The target is the Rieske domain of cytochrome b6-f complex iron-sulfur subunit 2 from Nostoc sp.

Target sequence (residues cited without a prefix): GHPIPASQILAQASGTRALIAGLAGEPTYLTVREDGTLDPMGIVNNCTHLGCTFPWNPVDQQFQCPCHGSRYDAQGSVERGPANRPLKLVQVQVKDDYIWI

Starting antibody Fv (heavy chain H: and light chain L:, each numbered sequentially): VH: QVQLVQSGAEVKKPGASVKVSCKASGYTFTSYAIHWVRQAPGQGLEWMGRILSVNGETKYAPRLQDRVTMTRDTSTSTVYMELSSLRSEDTAVYYCARLGNPLEDNRGYWGQGTTVTVSS VL: DVVMTQSPLSLPVTLGQPASISCKSSQSLQNDLGFNLLNWFQQRPGQSPRRLIYEASNRDSGVPDRFSGSGSGTDFTLKISRVEAEDVGVYYCMQTLQTPFTFGQGTRLEIK

Here is the predicted structure of the unmutated complex.
């Protein structure tokens, strides 16, 4: 993986989802909890239909892929096709103040 | 190794302010939030707020929001909590704490506590 | 605000016997990724609090395995399998899902 300083992540988002480039070779959504800690689970930004990237929609509480309309819930489970597999989840760890997979 | 060391006890009169310091050592200061929790004599714990050491972003308990200010100094790895317009019910032990973290060391650490006594 | 309710508030226990403390929240403590953001703390007489359990069931480093946490959603339990003299103190649950973070009232564990 590509190590990223933990402080860089904390500076970008508090209580929201942050999209971080280069983790596991692909952009990955990470969440900083309200108490200032990192959720240990990331969601890889790679649509399981045909590999598009997608934003998080906070109003609908969904990841919404613009390519063919796939939608996923907050945990990456499919809520609307054409995707038929959940998003890839990665467990993140922090070593020496850097984020690793 | 991780230590949070707080400033000493304070005695204040009603209407005054108090500023308690919390010096962190043994870890990368900017990678963690610091929380403040107080405990009145014989009572339970009350969360006051937290500050992100990296950028100084704060969240405060609403019932203290008008009177509490938290700041930090990254050059000295120190967090400060200031409580203004003190009342007798603010008499408590004040703790700073690292309540957990997004890093490899997900262990909580607490300062030794600072007794603030508000008396007329 | 999320209200945290502990029971019992006073818990006399015979040495070597199990103890169990309940914590109930006024709303689910599960975040979007399914983690239960509930913590347990121990405060021995005259000392600062010490975290025992995070995310409902994970022990902090250095916490004896006689302590275990369980539960999800709104109902959580801290268990001590065999109470030792050093376990005397007050135990608090705390939610960290949303601000203001809130503690239970505390459970005073005593040796009878």
């Amino acid at each position: 993986g590509h190590p990223i300083p933990a402080s860089q992540i904390l500076a970008q988002a508090s209580g929201t989802r942050a999209l971080i480039a280069g983790l596991a070779g692909e952009p990955t959504y990470l969440t900083v909890r309200e108490d200032g800690t990192l959720d240990p689970m990331g969601i890889v930004n790679n649509c399981t239909h045909l590999g598009c990237t997608f934003p998080w929609n906070p109003v609908d509480q969904q990841f919404q892929c613009p390519c063919h309309g796939s939608r996923y819930d907050a945990q990456g489970s499919v809520e609307r096709g054409p995707a038929n597999r959940p998003l890839k989840l990665v467990q993140v760890q922090v070593k020496d103040d850097y984020i690793w997979i | 190794q991780v230590q949070l060391v707080q400033s000493g006890a304070e005695v204040k009169k009603p209407g005054a302010s108090v500023k308690v310091s919390c010096k962190a050592s043994g870890y990368t200061f900017t990678s963690y939030a610091i929380h403040w929790v107080r405990q009145a004599p014989g009572q339970g714990l009350e969360w006051m707020g937290r500050i992100l050491s990296v950028n100084g972003e704060t969240k405060y308990a609403p019932r203290l929001q008008d009177r509490v200010t938290m700041t930090r100094d990254t050059s000295t790895s120190t967090v400060y909590m200031e409580l203004s317009s003190l009342r007798s019910e603010d008499t408590a032990v004040y703790y700073c704490a690292r309540l957990g973290n997004p890093l490899e060391d997900n262990r909580g650490y607490w300062g030794q506590g600072t007794t603030v006594t508000v008396s007329s | 605000d999320v209200v945290m309710t502990q029971s019992p508030l006073s818990l006399p226990v015979t040495l070597g016997q199990p103890a169990s403390i309940s914590c109930k929240s006024s709303q689910s403590l599960q975040n979007d990724l399914g983690f239960n953001l509930l913590n347990w703390f121990q405060q021995r007489p005259g000392q600062s609090p010490r975290r025992l359990i995070y995310e409902a069931s994970n022990r902090d480093s250095g916490v004896p395995d006689r302590f275990s946490g369980s539960g999800s959603g709104t109902d959580f339990t801290l268990k001590i399998s065999r109470v030792e003299a050093e376990d005397v103190g007050v135990y608090y649950c705390m939610q960290t899902l949303q601000t203001p973070f809130t503690f239970g009232q505390g459970t005073r564990l005593e040796i009878k």

All structures and binding outcomes here are computed predictions, and none has been measured.

The first variant is H:E104Y/L:L33N. Relative to the starting design, our baseline, it is predicted to be an equivalent binder and is not kept. H:Y104 lies against A6 and V94 and removes a negative charge near D96, but gives up hydrogen bonds to the V94 and D96 backbones. L:N33 retains leucine's contacts with D39 and M41 and adds a hydrogen bond to D39. Gains and losses may cancel.

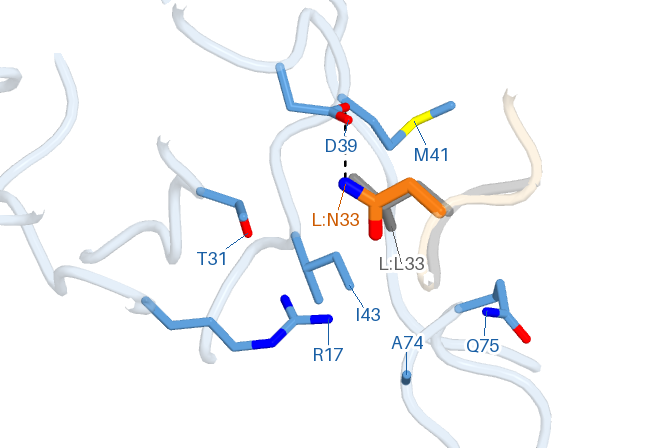
L:L33N near D39 and M41, with the old side chain gray, the new one orange and target residues blue. Here and below, any dashes link polar atoms that lie close in one sampled model; the text follows the consensus of the predictions, so the two can differ.

The variant bearing L:N31Y is predicted to stick far worse than the baseline. L:N31 hydrogen-bonds to D39, and with tyrosine there the complex cannot be modelled reliably. The ring is probably too bulky for a site suited to a short amide.

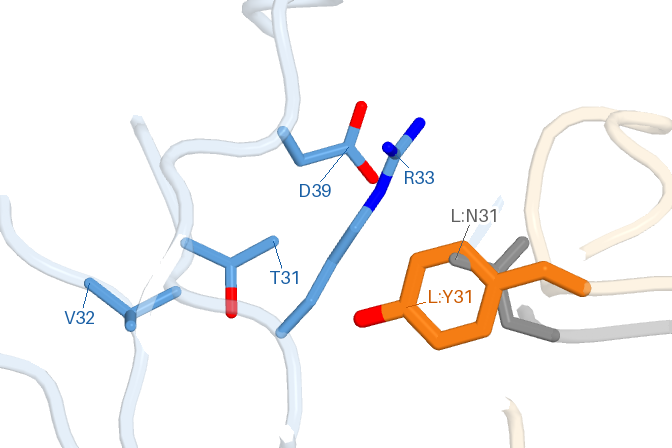
L:N31Y with target residues R33 and D39.

With H:T28R/L:D32A/L:L33I/L:T96N, the complex is expected to form less readily. H:T28 hydrogen-bonds to D97, whereas arginine only grazes it despite the complementary charge. L:A32 loses contact with A74, L:I33 keeps leucine's partners, and L:N96 gains a hydrogen bond to D35 as H:H35 loses its own. No single change can be blamed.

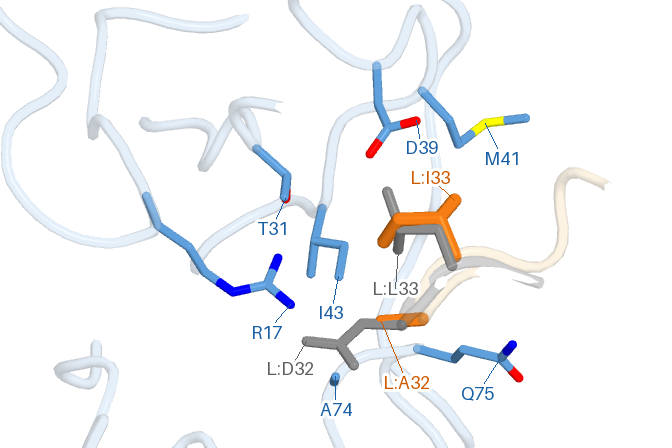
L:L33I and L:D32A with target residues D39, M41, A74 and Q75.

Relative to the baseline, H:L103Y makes a better predicted binder and is carried forward. In this third heavy-chain binding loop, CDR-H3, leucine rests on V94, while tyrosine reaches P40 and Q91. H:N101 takes up contact with V94 and hydrogen-bonds to the L38 backbone, so the benefit may come from reseating the loop as well as from the ring.

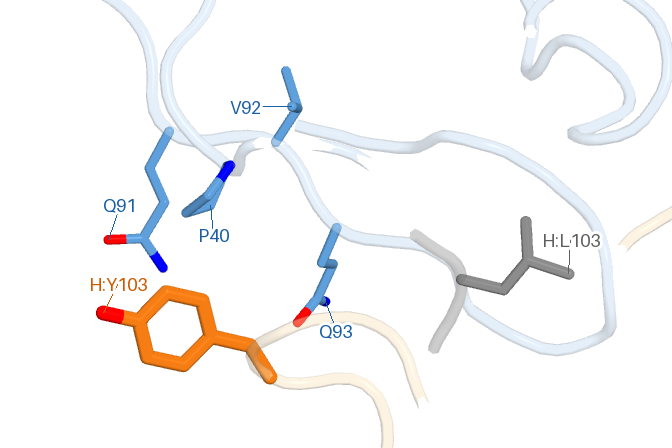
H:L103Y near target P40 and Q91, with the old binder laid onto the new pose.

The variant bearing H:Y103F is predicted to stick worse than this new baseline. Phenylalanine still meets P40 and Q91 and adds Q93, but H:N101 leaves T37 and H:L99 leaves D35. The hydroxyl has no identified hydrogen-bond partner, though a polar tip may suit these glutamine surroundings.

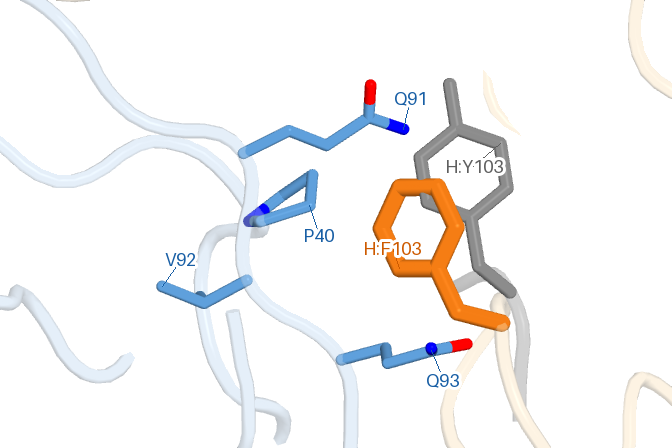
H:Y103F with target residues P40, Q91 and Q93.

With H:Y103S/L:F101Y, the complex is expected to form far less readily. Serine removes the ring lying on P40 and Q91, while tyrosine adds a hydroxyl where L:F101 fits against E34 and D35. The resulting pose is too uncertain to explain the loss.

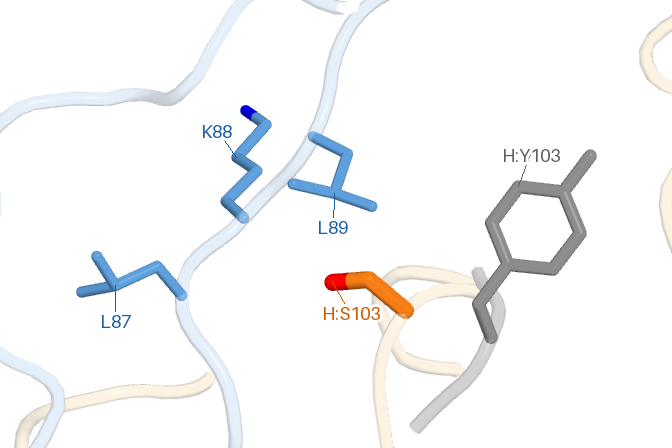
H:Y103S near target L87, K88 and L89, with the old binder laid onto the new pose.

Compared with the baseline, H:S31Y/H:H35Y/H:V54L/H:N101Q makes a far poorer predicted binder. Each change enlarges a residue already touching the target: H:S31 at D97, H:H35 at D35, H:V54 at L10 and A11, and H:N101 at T37, L38 and V94. Crowding is plausible, but no dependable structure emerges to confirm it.

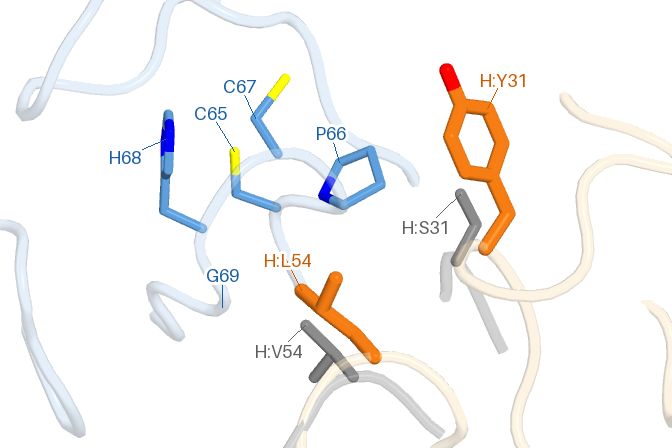
H:V54L and H:S31Y near target C65 to G69, with the old binder laid onto the new pose.

The variant bearing H:S31N/H:V54L/L:L33S/L:L97H is predicted to stick about as well as the baseline, which stays. H:N31 hydrogen-bonds to D97, L:S33 does so to D39, and H:L54 extends along the helix to S7. L:H97 remains marginal at E34, and H:N101 loses its bond to L38. Since H:V54L is tolerated here, it is unlikely to explain the previous result alone.

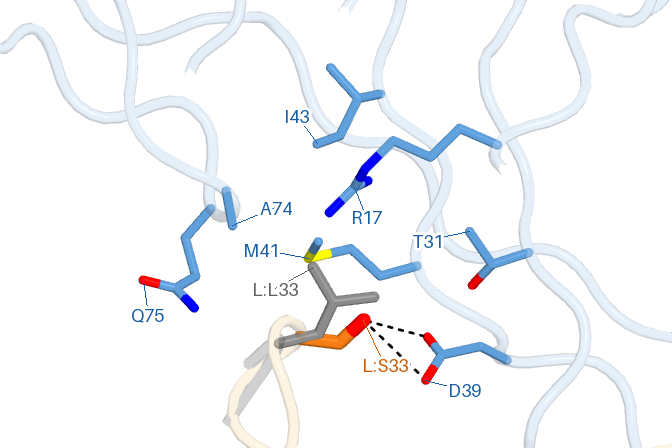
L:L33S with target residues D39, M41 and Q75.

With H:G100S/H:N101L/H:P102I/H:Y103S, the complex is expected to form less readily. H:S100 stays peripheral, H:L101 lacks asparagine's bond to L38, and H:S103 touches V94 instead of P40 and Q91. H:I102 gains a main-chain hydrogen bond with V94, apparently too little to compensate.

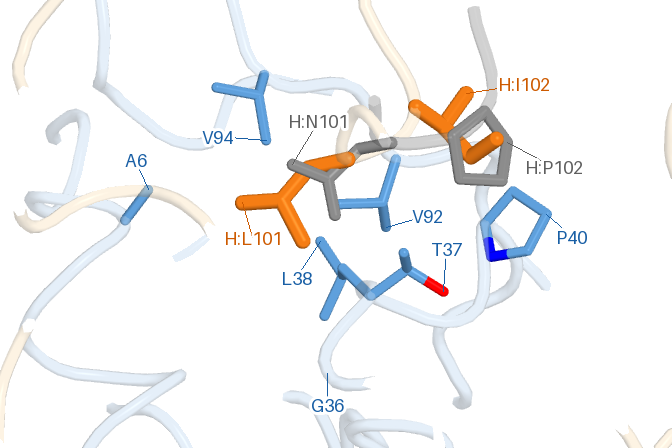
H:N101L and H:P102I with target residues T37, L38, P40 and V94.

Relative to the baseline, H:N101S/H:Y103L makes a poorer predicted binder. Leucine nestles among L38, P40, V92 and V94, but the shorter H:S101 only brushes T37 and loses the L38 hydrogen bond. Added hydrophobic contact does not guarantee a better design.

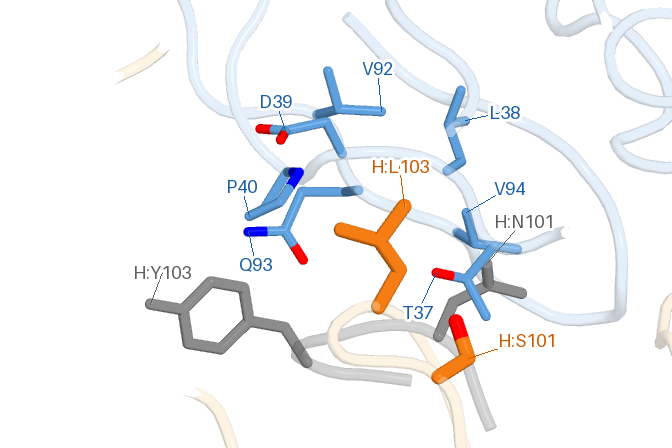
H:Y103L and H:N101S with target residues T37, L38, P40 and V94.

The variant bearing H:S31D/H:L99H/H:G100S/H:P102E is predicted to stick far worse than the baseline. H:D31 leaves D97 to hydrogen-bond with S7, H:H99 shifts from D35 to T37, H:S100 has no lasting contact, and H:E102 gives up proline's seat on P40. H:T28 also loses D97. The added carboxylates may be unwelcome at a site already rich in aspartates.

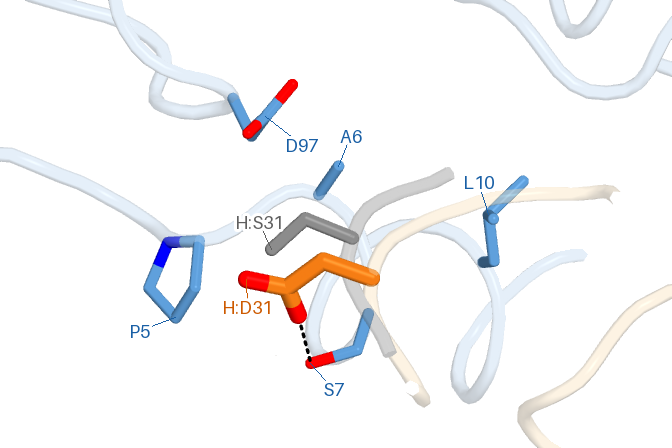
H:S31D with target residues S7, L10 and D97.

With H:Y103T/L:L33S, the complex is expected to form more readily, and this variant becomes the baseline. Threonine keeps P40 and exchanges Q91 for Q93, while neighbouring H:P102 settles against R33 and T37. L:S33 offers D39 a hydrogen bond that leucine's side chain cannot, and still touches M41. L:L33S also appeared in a neutral variant, so the credit cannot be divided.

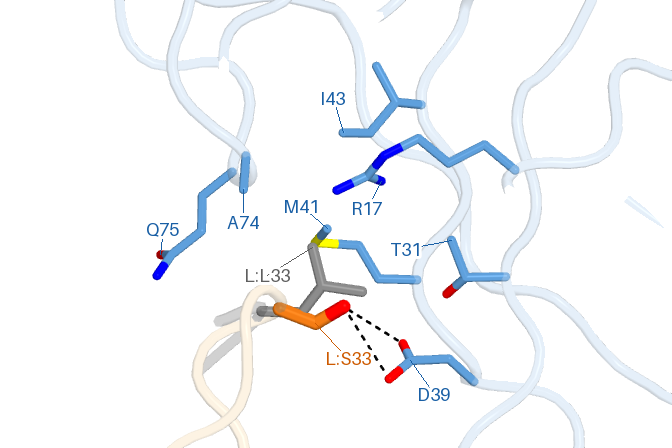
L:L33S among target residues D39, M41, I43 and Q75.

Relative to this baseline, H:L99H/L:L97V makes an equivalent predicted binder and is set aside. Histidine only skims D35 and T37, where leucine had no stable contact, and L:V97 stays at the fringe of E34. Both positions seem too peripheral to matter much.

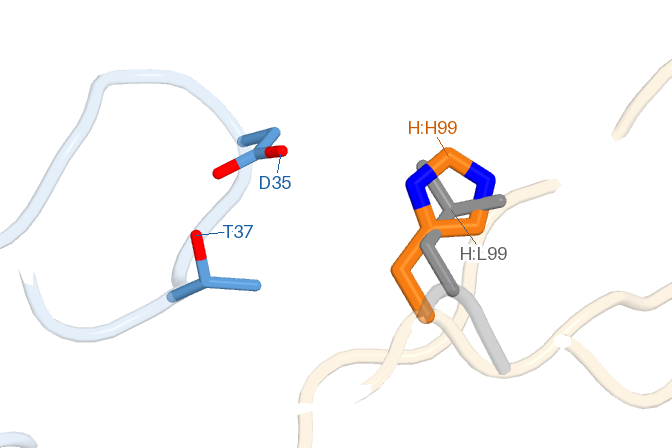
H:L99H with target residues D35 and T37.

The variant bearing H:S31T/H:I34M/L:F35Y/L:L37Q is predicted to stick about as well as the baseline and is not adopted. L:Y35 preserves the ring contact with D39 and P40, and L:Q37 still meets R33. H:T31 touches D97 without serine's hydrogen bond, and H:M34 makes no lasting contact. H:T28 and H:H35 lose their hydrogen bonds, which suggests that neither bond is indispensable.

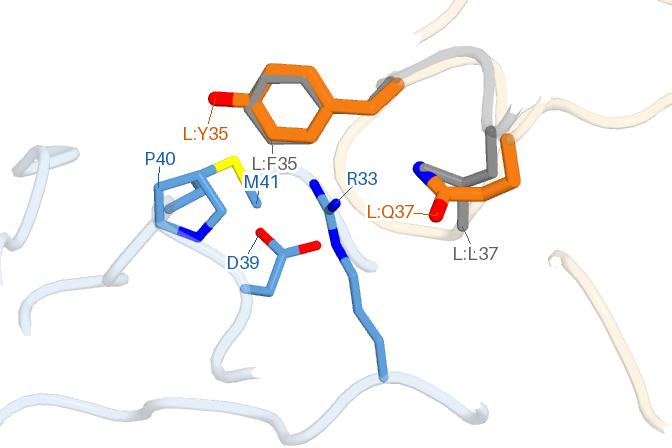
L:F35Y and L:L37Q with target residues R33, D39 and P40.

With H:N101Y/H:P102Q/L:S33W/L:L97N, the complex is expected to form about as readily, leaving the baseline unchanged. H:Y101 spreads over T37, L38 and V94, H:Q102 hydrogen-bonds to D97, and L:N97 stays marginal. Tryptophan covers a broad patch including M41, I43 and L89 but forfeits serine's bond to D39, which may offset the extra coverage.

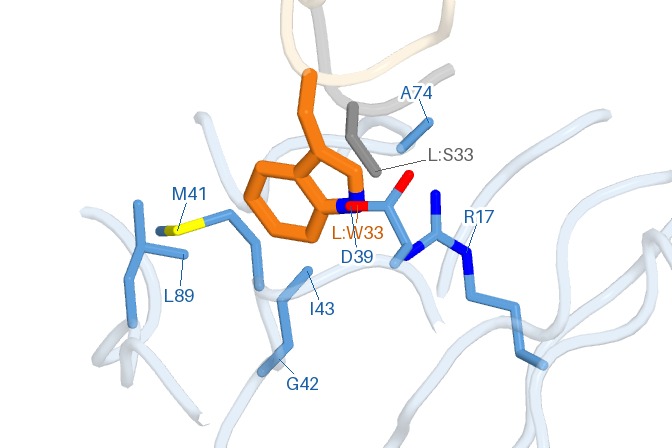
L:S33W with target residues D39, M41, I43 and L89.

Compared with the baseline, H:N101H/L:D32L gives an equivalent predicted binder and is also dropped. Where H:N101 now only grazes T37, histidine reaches L10 and V94 and bonds to the L38 backbone. L:L32 keeps A74 and Q75 but sacrifices aspartate's salt bridge to R17, possibly an even trade.

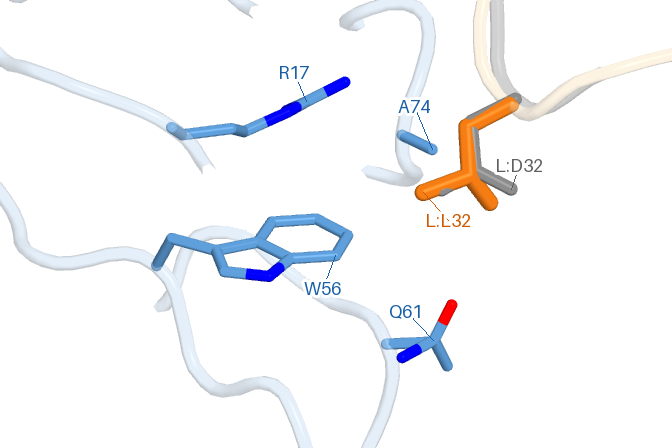
L:D32L with target residues R17 and A74.

The variant bearing H:S31L/H:L52K/H:L99H/H:P102N is predicted to stick better than the baseline and replaces it. H:L52 hardly reaches the target, whereas lysine's long, amine-tipped side chain allows hydrogen bonds to S14 and the L10 and Q12 backbones. H:N102 bonds to the backbone of strand residues V92 and V94, plausibly helped by the main-chain NH that proline lacks. H:L31 trades its D97 hydrogen bond for nonpolar contact with A6 and L10, while H:H99 has no persistent partner. The gain belongs to the set as a whole.

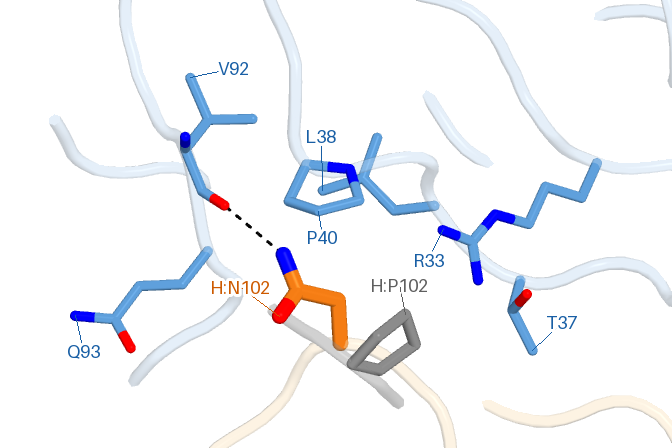
H:P102N with target residues L38, P40, V92 and Q93.

With H:N101V/H:E104H/L:D32Y/L:L97N, the complex is expected to form about as readily, so the baseline stands. H:V101 loses the L38 hydrogen bond, but H:N102 picks it up. H:H104 keeps the main-chain bond to V94 and removes the acid near D96. L:Y32 replaces the R17 salt bridge with close contact and a hydrogen bond to T31, and L:N97 remains peripheral.

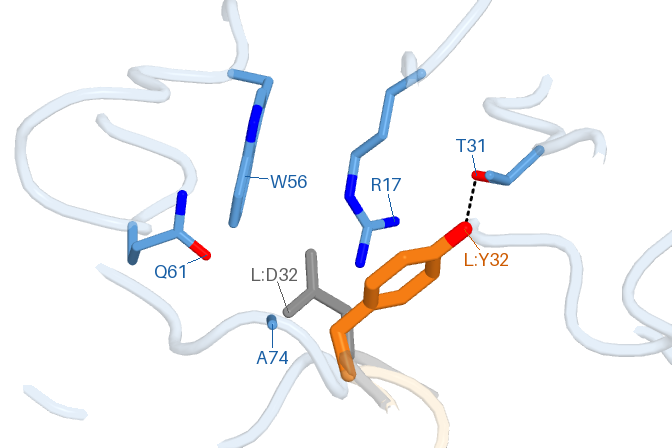
L:D32Y with target residues R17, T31 and A74.

Relative to the baseline, H:K52L/H:N102P/H:T103Y/L:S33N makes a poorer predicted binder. Restoring H:L52 and H:P102 erases the hydrogen bonds of lysine and asparagine. H:Y103 returns to P40 and Q91, and L:N33 keeps the bond to D39. The loss supports a role for H:K52 and H:N102 without isolating either.

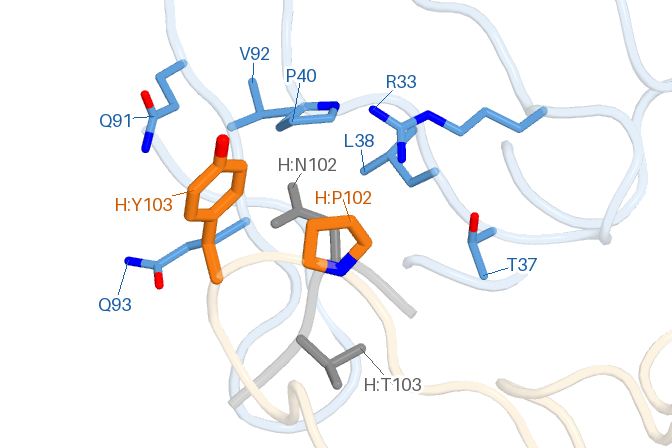
H:N102P and H:T103Y with target residues P40, Q91, V92 and Q93.

The best design therefore carries H:S31L/H:L52K/H:L99H/H:P102N/H:L103T/L:L33S. It is predicted to bind far better than the starting design, with a confidently modelled interface.

Final sequence: VH: QVQLVQSGAEVKKPGASVKVSCKASGYTFTLYAIHWVRQAPGQGLEWMGRIKSVNGETKYAPRLQDRVTMTRDTSTSTVYMELSSLRSEDTAVYYCARHGNNTEDNRGYWGQGTTVTVSS VL: DVVMTQSPLSLPVTLGQPASISCKSSQSLQNDSGFNLLNWFQQRPGQSPRRLIYEASNRDSGVPDRFSGSGSGTDFTLKISRVEAEDVGVYYCMQTLQTPFTFGQGTRLEIK

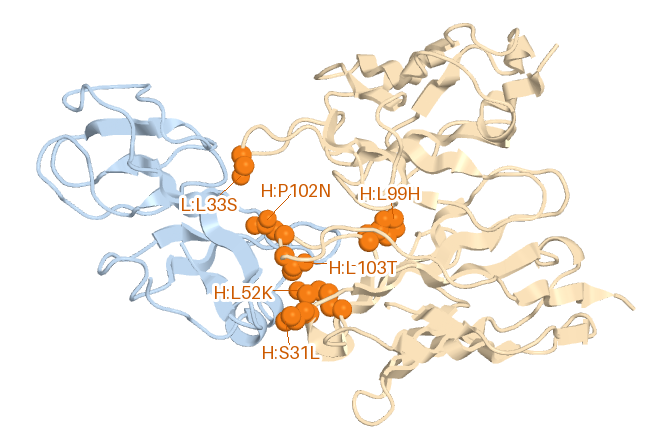
The final complex, with the target pale blue, the binder pale orange and side chains that differ from the start as orange spheres.

The predictions favor a binder that hydrogen-bonds to this target's exposed backbone. That means a long donor such as H:K52 for L10 and Q12, and a compact amide such as H:N102 for the strand from V92 to V94, although these arrived together. Aliphatic H:L31 and H:V54 cover the helix around L10. At H:103, tyrosine beats leucine and phenylalanine in single changes, and threonine serves in the best design. A hydroxyl alone seems insufficient, since both variants with serine there fare worse.

On the light chain, the predictions favor small polar residues facing D39, namely L:N31 and, less strictly, L:S33. Aromatic L:F35 and L:F101 lie against P40 and the E34 and D35 loop, and the best design retains salt bridges from L:E55 to R33, L:D32 to R17 and H:K59 to E34. Positions L:97 and H:104 appear tolerant. The clearest change to avoid is tyrosine at L:31. Combinations that add acids at H:31 and H:102, or that enlarge H:S31, H:H35 and other contact residues at once, are also strongly disfavored.